Scientist: The target is the nucleoid-associated protein DDW98_15975 from Gammaproteobacteria: MNSMAGPFDKLFEQARRLGDDMQRAAHDLANLEVTGEAGAGLIQVKLNGRREVNEVRIDPQLLRDQALLEDLLAGAMNDALRKLEKALGQKVTGMAGGFKMPGGFPGA

The starting nanobody, numbered sequentially along its chain, is: EVQLVESGGGLVQAGESLRLSCAASGSTSGIASMGWYRQPPGKQREGVAAILSNGLIAYAESVKGRFAISKANAKNTVYLQMNSLRPEDTAVYYCKVFQRGRDYWGQGTQVTVSS

In silico complex, binder last:
């Protein structure tokens, strides 16, 4: 145990460091991006670490078949969500020491 | 649920051909897409070719003119004819079926192209 200037100084320093680490993690999550796709890339969906959709790209050939477009879009969205959950879990695990983002790894 | 049986991988010399097949069985109604993805050593999985339920076909730019995808609809079987193989085509090749909102993946088959 290091020498202490007072009982609350160590707690405040730990709290400050945690706040700084959380700001860095939040920034990293905003910059995290995954791409889900379907139909060998005919539909692509990009999600960021805040679970926002950054981009949807649809090959024009799908515009002539609404039902197929809707099916593949759902597929691309689900693919992006699965990839994002994996990437978020890896970032949370890398942070080690007990901080976890809400909505971490799905249990099943 | 659909079950996938892949075959056709192996070791070949550059310039040779291989034909992959993937048969879908079980509950096969509502398949919207069948296709092939590959994962080269140390790289992310990438799309290679797909055939959609309406007959639309997509290819990765790197394989256009060398690979051909086809489907035997009565058998729910998709084929990938791989011609003029190059060492960079070396990868584990996966069959993928998209059905009613879900992806189903084969176990993968190794394709190795030596010079």
């Amino acid at each position: 145990m290091n020498s202490m200037a007072g009982p609350f100084d160590k707690l405040f320093e730990q709290a400050r460091r945690l706040g700084d680490d959380m700001q860095r993690a939040a920034h990293d999550l905003a910059n995290l991006e995954v791409t889900g796709e379907a139909g060998a890339g005919l539909i692509q969906v990009k999600l960021n670490g805040r679970r926002e959709v950054n981009e949807v790209r649809i090959d024009p050939q799908l515009l002539r078949d609404q039902a197929l477009l809707e099916d593949l879009l759902a597929g691309a969205m689900n693919d992006a969500l699965r990839k994002l959950e994996k990437a978020l879990g890896q970032k949370v695990t890398g942070m080690a020491g007990g901080f976890k983002m809400p909505g971490g790894f799905p249990g099943a | 649920e659909v079950q996938l049986v892949e075959s056709g991988g192996g070791l070949v010399q550059a310039g040779e051909s291989l034909r992959l097949s993937c048969a879908a069985s079980g509950s096969t109604s509502g398949i919207a897409s069948m296709g092939w993805y590959r994962q080269p050593p140390g790289k992310q999985r990438e799309g290679v070719a797909a055939i959609l339920s309406n007959g639309l076909i997509a290819y990765a730019e790197s394989v256009k003119g060398r690979f051909a995808i086809s489907k035997a609809n009565a058998k729910n079987t998709v084929y990938l004819q791989m011609n003029s193989l190059r060492p960079e085509d070396t990868a584990v090749y996966y069959c993928k079926v998209f059905q009613r909102g879900r992806d189903y993946w084969g176990q993968g088959t190794q394709v190795t192209v030596s010079s």

Colleague: The structures are computed, so every effect on binding is a prediction, not a measurement.

Scientist: What happens with A50V and N54A together, in the binder's CDR2?

Colleague: The starting design has no reliable pose, so neither old residue has assignable contacts. Predicted affinity is lower, and the start remains the running best. The variant's pose is also uncertain, leaving the loss unexplained.

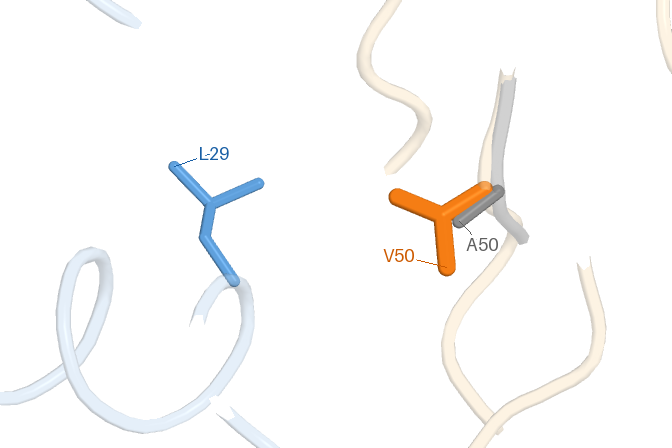
A50V near target L29, with the old binder laid onto the new pose; close-ups show the old side chain gray, the new one orange and target residues blue. These views use one predicted model apiece and draw its polar contacts as dashes; the description keeps to bonds found in a majority of the models.

Scientist: And L56Y, in the same loop?

Colleague: The partners of L56 are likewise unknown. The mutation is computed to be unfavorable and is dropped. With the tyrosine no more reliably placed, there is no structural explanation.

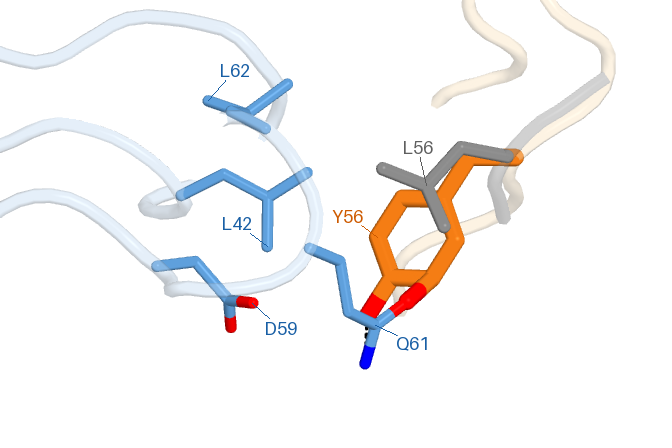
L56Y with target L42, D59, Q61 and L62.

Scientist: What about K96Y, in CDR3?

Colleague: It replaces a positive side chain, whose contacts are uncertain, with an aromatic one. The result is a predicted loss, so lysine stays. The binder still has no settled position from which to read a cause.

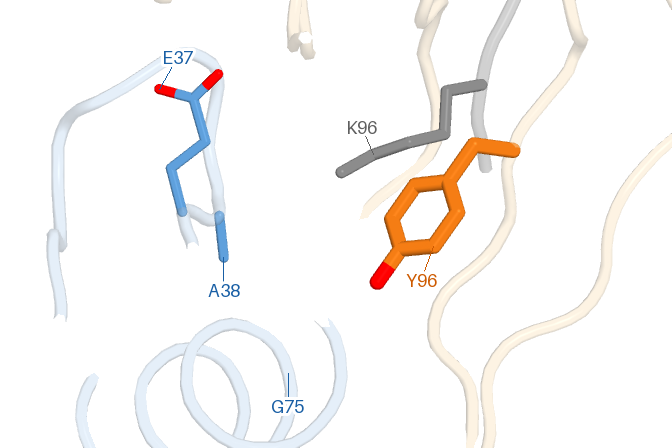
K96Y with target E37, A38 and G75.

Scientist: A32S adds a hydroxyl in CDR1. What does that do?

Colleague: A32 has no dependable contacts to compare. Predicted affinity is higher, and this variant becomes the running best. The binder now has a credible pose, with S32 hydrogen-bonded to D71 on a target helix. A small donor facing that carboxylate plausibly helps anchor the loop.

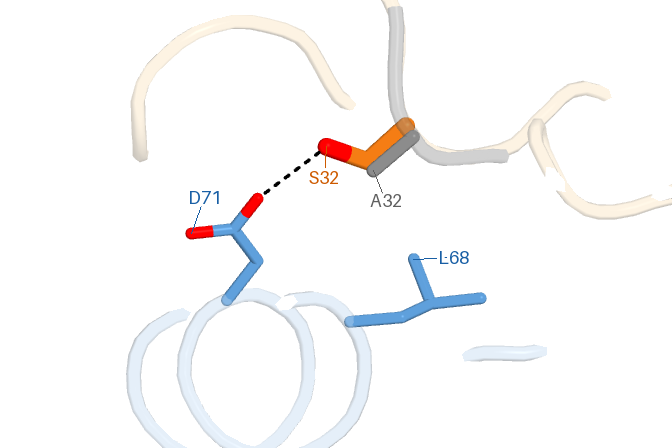
A32S with target L68 and D71.

Scientist: With S32 in place, how does N54R fare?

Colleague: The binder's N54 hydrogen-bonds to target D65 and rests against target L68. Arginine brings a large predicted loss and is discarded. The pose becomes unreliable. A positive charge might seem suited to D65, but arginine may simply be too long for this spot.

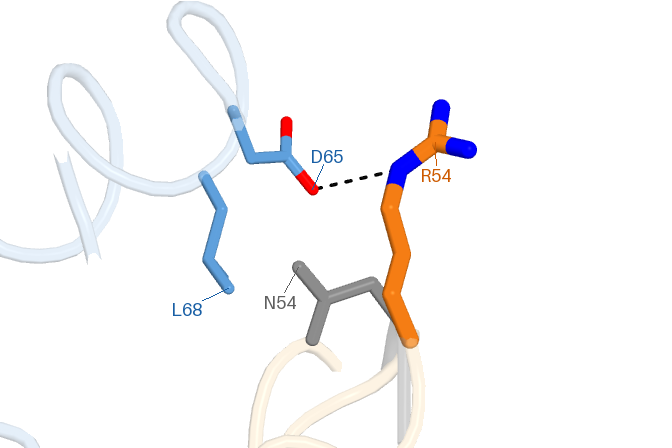
N54R with target D65 and L68.

Scientist: What about A58N, further along CDR2?

Colleague: A58 lies against target L42. The modelled interface improves, and N58 joins the running best. Asparagine keeps the L42 contact and hydrogen-bonds to the backbone of target G39 and A40. Its amide probably helps by pairing with exposed backbone in that loop, which alanine's methyl group cannot do.

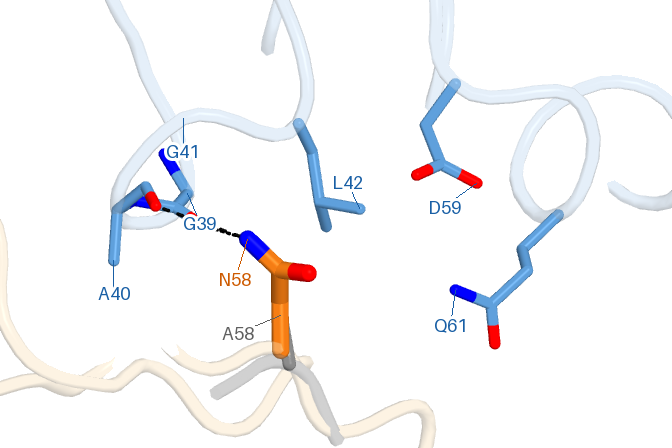
A58N with target G39, A40, G41, L42, D59 and Q61.

Scientist: What does G101Q do in CDR3?

Colleague: G101 only grazes target N78. Predicted affinity is about the same, so glycine stays. Glutamine does form a hydrogen bond to target D71, but the cost of ordering and desolvating a flexible side chain may cancel the benefit.

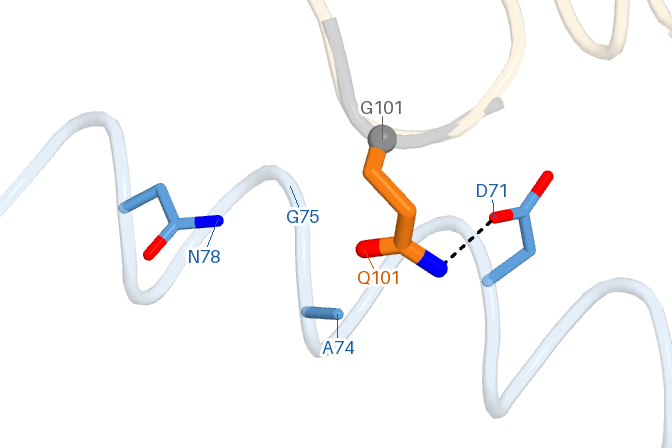
G101Q with target D71, A74, G75 and N78.

Scientist: And F98V, also in CDR3?

Colleague: The F98 ring sits against target D71 and G75. There is little predicted change, and the mutation is not kept. Valine contacts target L72 instead, while binder S32 settles against D71 and binder K96 gains a hydrogen bond to the backbone of target E37. These contacts may offset the missing ring.

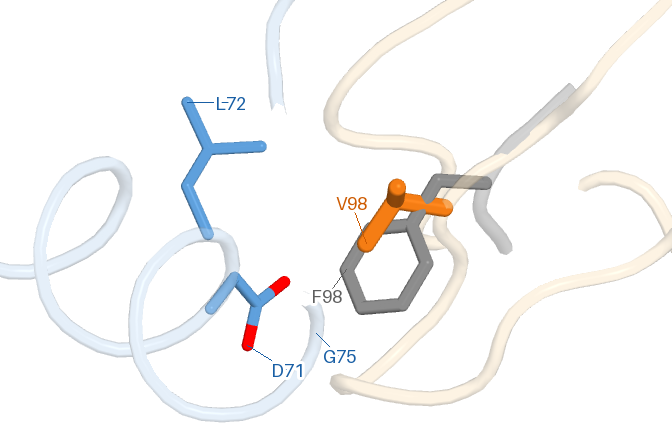
F98V with target D71, L72 and G75.

Scientist: How does S32E compare with the running best?

Colleague: S32 supplies the hydrogen bond to target D71. Predicted affinity is far lower with glutamate, so serine stays. No trustworthy pose remains, probably because a longer, negative side chain would face a negative aspartate.

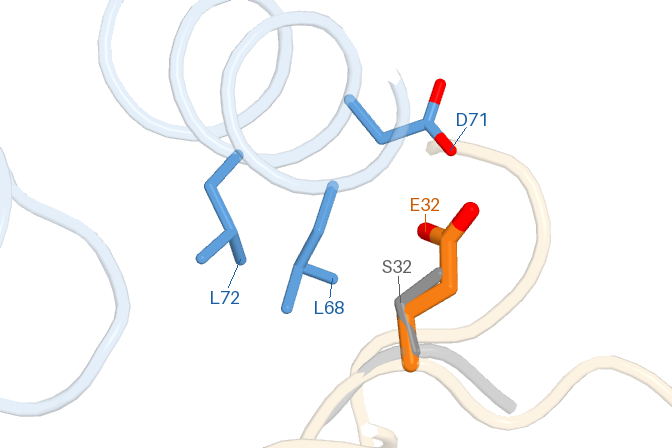
S32E with target L68, D71 and L72.

Scientist: What comes of combining N54W and L56Y?

Colleague: Beforehand, N54 engages target D65 and L68, and L56 touches target L42 and Q61. The modelled interface deteriorates sharply, and neither mutation is kept.

The pose shifts. Tryptophan hydrogen-bonds to target Q61 and lies along R64 and D65, while tyrosine adds a hydrogen bond to target D59. Despite some new contacts elsewhere, binder S32 loses its bond to target D71, framework Y37 lets go of target E37, and binder D103 approaches the like-charged D71. Accommodating the rings seems to cost more than it returns, though neither can be blamed alone.

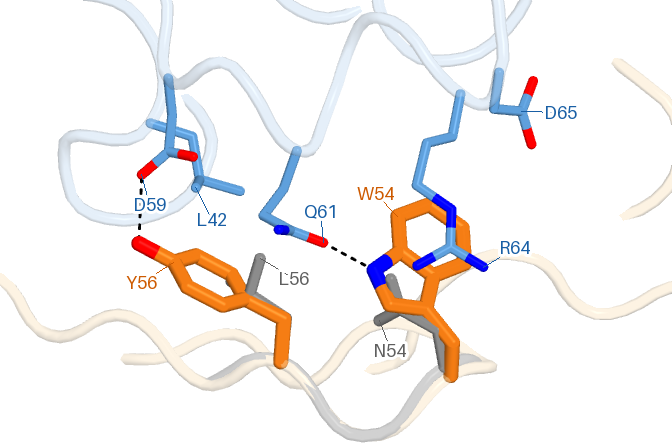
N54W and L56Y with target L42, D59, Q61, R64 and D65, the old binder laid onto the new pose.

Scientist: What about N54E by itself?

Colleague: It replaces the amide that bonds to target D65 and leans on L68. The mutation is computed to be strongly unfavorable and is dropped. The binder loses its defined pose. Repulsion from D65 is plausible, but since arginine also fares badly, length may matter as well as charge.

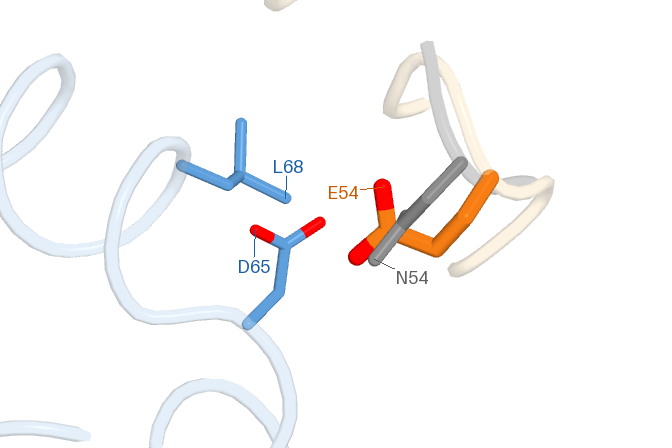
N54E with target D65 and L68.

Scientist: How do L56I and F98L do together?

Colleague: L56 contacts target L42 and Q61, and F98 contacts target D71 and G75. The pair gives a predicted gain, and both enter the running best. I56 retains only Q61, L98 nestles against target L72 and G75, and binder S32 now sits snugly against D71. Leucine may fit this nonpolar patch of helix while leaving room for S32, but the variant does not separate the two mutations.

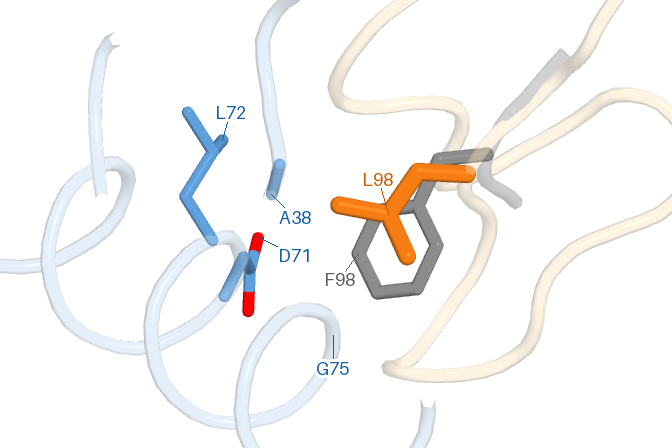
F98L with target A38, D71, L72 and G75.

Scientist: From there, what do N58A and L98Q do?

Colleague: N58 bonds to the target backbone at G39 and A40 and touches L42, while L98 covers target L72 and G75. Predicted affinity is lower, so both stay as they are. Alanine keeps only L42. Glutamine touches L72 and bonds to the backbone of target D71, but binder S32 loses its hold on that residue. The missing loop bonds, a polar group on a nonpolar patch, or both could be responsible.

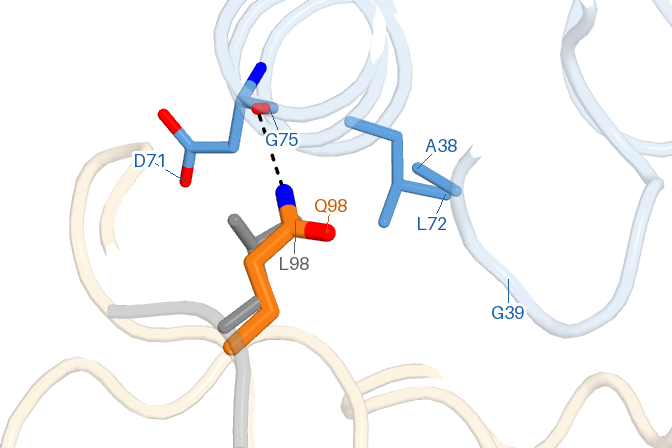
L98Q with target A38, G39, D71, L72 and G75.

Scientist: And L52M with N54S, both in CDR2?

Colleague: L52 sits among target L42, L68 and L72, and N54 meets target D65 and L68. The pair is computed to be roughly neutral and is not adopted. Methionine keeps the leucine contacts and reaches target G39, serine only brushes D65 and L68, and binder N58 loses its bond to G39. Either both mutations are tolerated, or extra packing balances the lost hydrogen bonds.

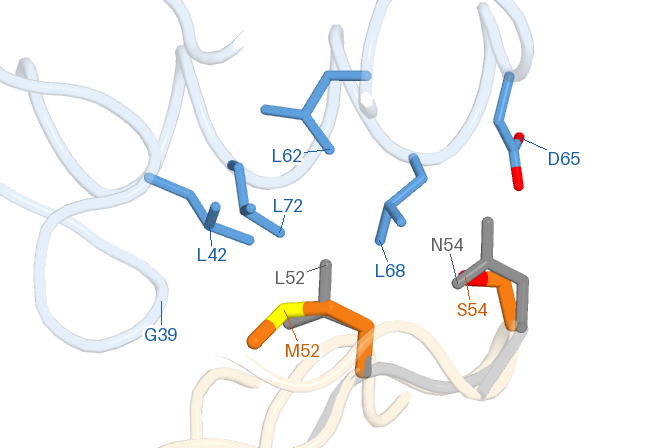
L52M and N54S with target G39, L42, L62, D65, L68 and L72.

Scientist: What happens with S32Y and G101W?

Colleague: S32 touches and hydrogen-bonds to target D71, and the G101 backbone now bonds to target N78. The modelled interface deteriorates, leaving the running best unchanged. Tyrosine spreads over target L68, D71 and L72 and bonds to the D71 backbone, while tryptophan finds no lasting partner. Binder R100 gains a salt bridge to D71, but L98 lifts off the helix and N58 loses its bond to target G39. The added bulk may displace contacts that matter more.

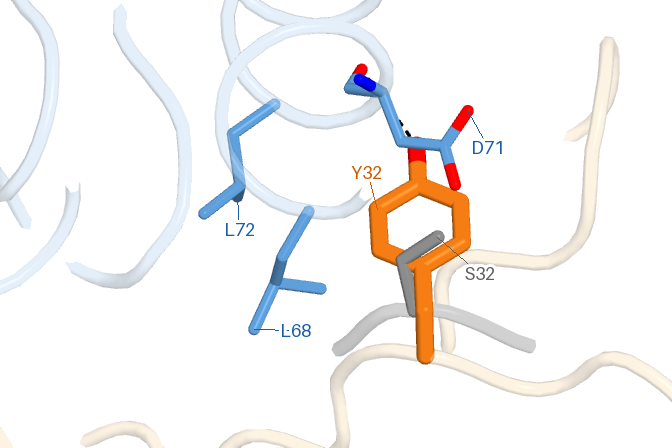
S32Y with target L68, D71 and L72.

Scientist: What does N54H do alone?

Colleague: Asparagine provides both the bond to target D65 and contact with target L68. Histidine gives a predicted loss and is not kept. It preserves the hydrogen bond but loses L68, suggesting that shape matters here along with the ability to bond.

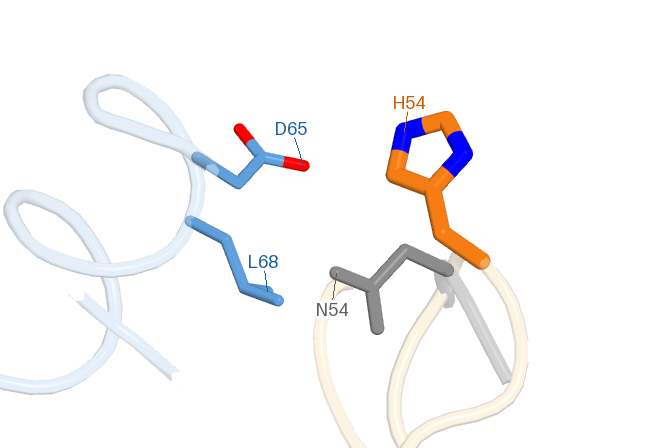
N54H with target D65 and L68.

Scientist: How about I56L with G101K?

Colleague: I56 rests on target Q61, and G101 bonds through its backbone to target N78. Predicted affinity hardly moves, so the running best stands. Leucine regains target L42, and lysine keeps the backbone bond while lying against target D71 and A74, but binder L98 loses target G75. This hints that isoleucine at 56 is not essential, although lysine could be masking a difference.

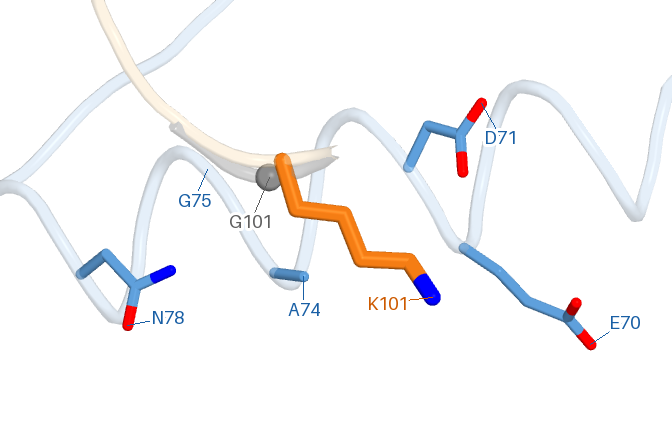
G101K with target E70, D71, A74, G75 and N78.

Scientist: What is the effect of S32V and L98Y?

Colleague: S32 holds target D71, and L98 sits on target L72 and G75. The combination is computed to be unfavorable and is set aside. Valine, lacking a hydroxyl, only skims target L68, D71 and L72. Tyrosine keeps leucine's partners and bonds to the side chain and backbone of D71, while binder G101 loses its bond to target N78. The new bonds apparently do not make up for those lost.

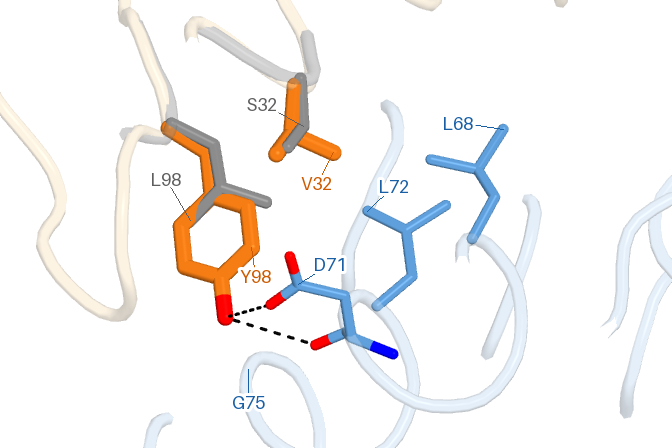
L98Y and S32V with target L68, D71, L72 and G75, the old binder laid onto the new pose.

Scientist: And N54F with L98W?

Colleague: These replace the amide beside target D65 and L68 and the leucine on target L72 and G75. The predicted loss is large, and neither is kept. Phenylalanine touches D65 without a hydrogen bond, and tryptophan contacts target A38, G39 and L72. Binder R100 gains a backbone bond to target D71, but N58 loses its bond to G39. A nonpolar ring against a carboxylate and crowding of the target loop are both plausible causes.

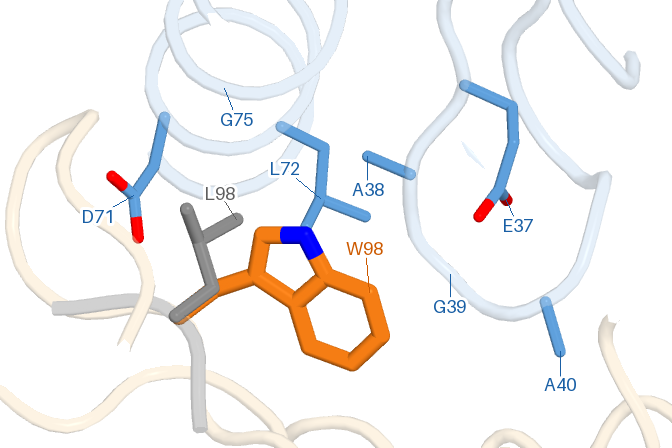
L98W with target E37, A38, G39, A40, D71, L72 and G75.

Scientist: Which design is best overall?

Colleague: The one carrying A32S, L56I, A58N and F98L: EVQLVESGGGLVQAGESLRLSCAASGSTSGISSMGWYRQPPGKQREGVAAILSNGIINYAESVKGRFAISKANAKNTVYLQMNSLRPEDTAVYYCKVLQRGRDYWGQGTQVTVSS

Its predicted affinity is far higher than the starting design's, though confidence in the modelled interface is only moderate.

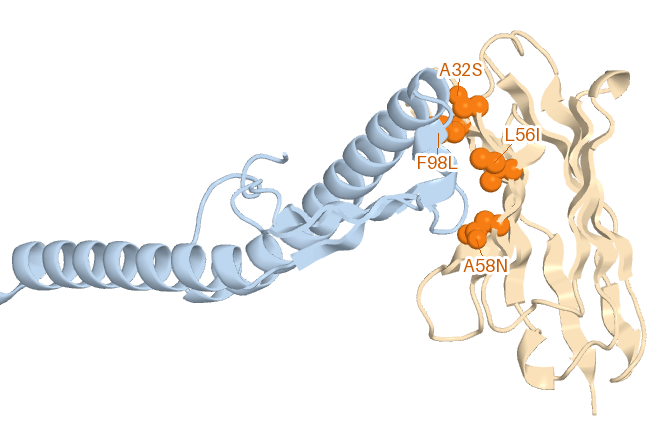
The final complex, with the target pale blue, the binder pale orange and side chains that differ from the start as orange spheres.

Scientist: So what does this target want from a binder?

Colleague: The predictions favor medium-sized nonpolar side chains surrounded by compact hydrogen-bonding ones. Binder L52 and L98 cover the patch formed by target L42, L68, L72 and G75, with isoleucine or leucine at 56 beside target Q61. The clearest single-mutation evidence supports serine at 32 for target D71, asparagine at 54 for target D65 and L68, and asparagine at 58 for the target backbone at G39 and A40.

In the final model, binder Y37 hydrogen-bonds to target E37, and binder A50 rests on the target's G39 and A40. Binder K96 and D103 form salt bridges with target E37 and R82 respectively, although D103 also lies near the like-charged target D79. Glycine suffices at 101, where the backbone bonds to target N78.

The predictions argue against glutamate at 32 and long charged residues or rings at 54. Variants with tyrosine at 32, or tyrosine, tryptophan or glutamine at 98, also lose predicted affinity, though always alongside another mutation. Overall, they favor side chains that fit without disturbing neighboring hydrogen bonds over larger ones that merely touch more of the target.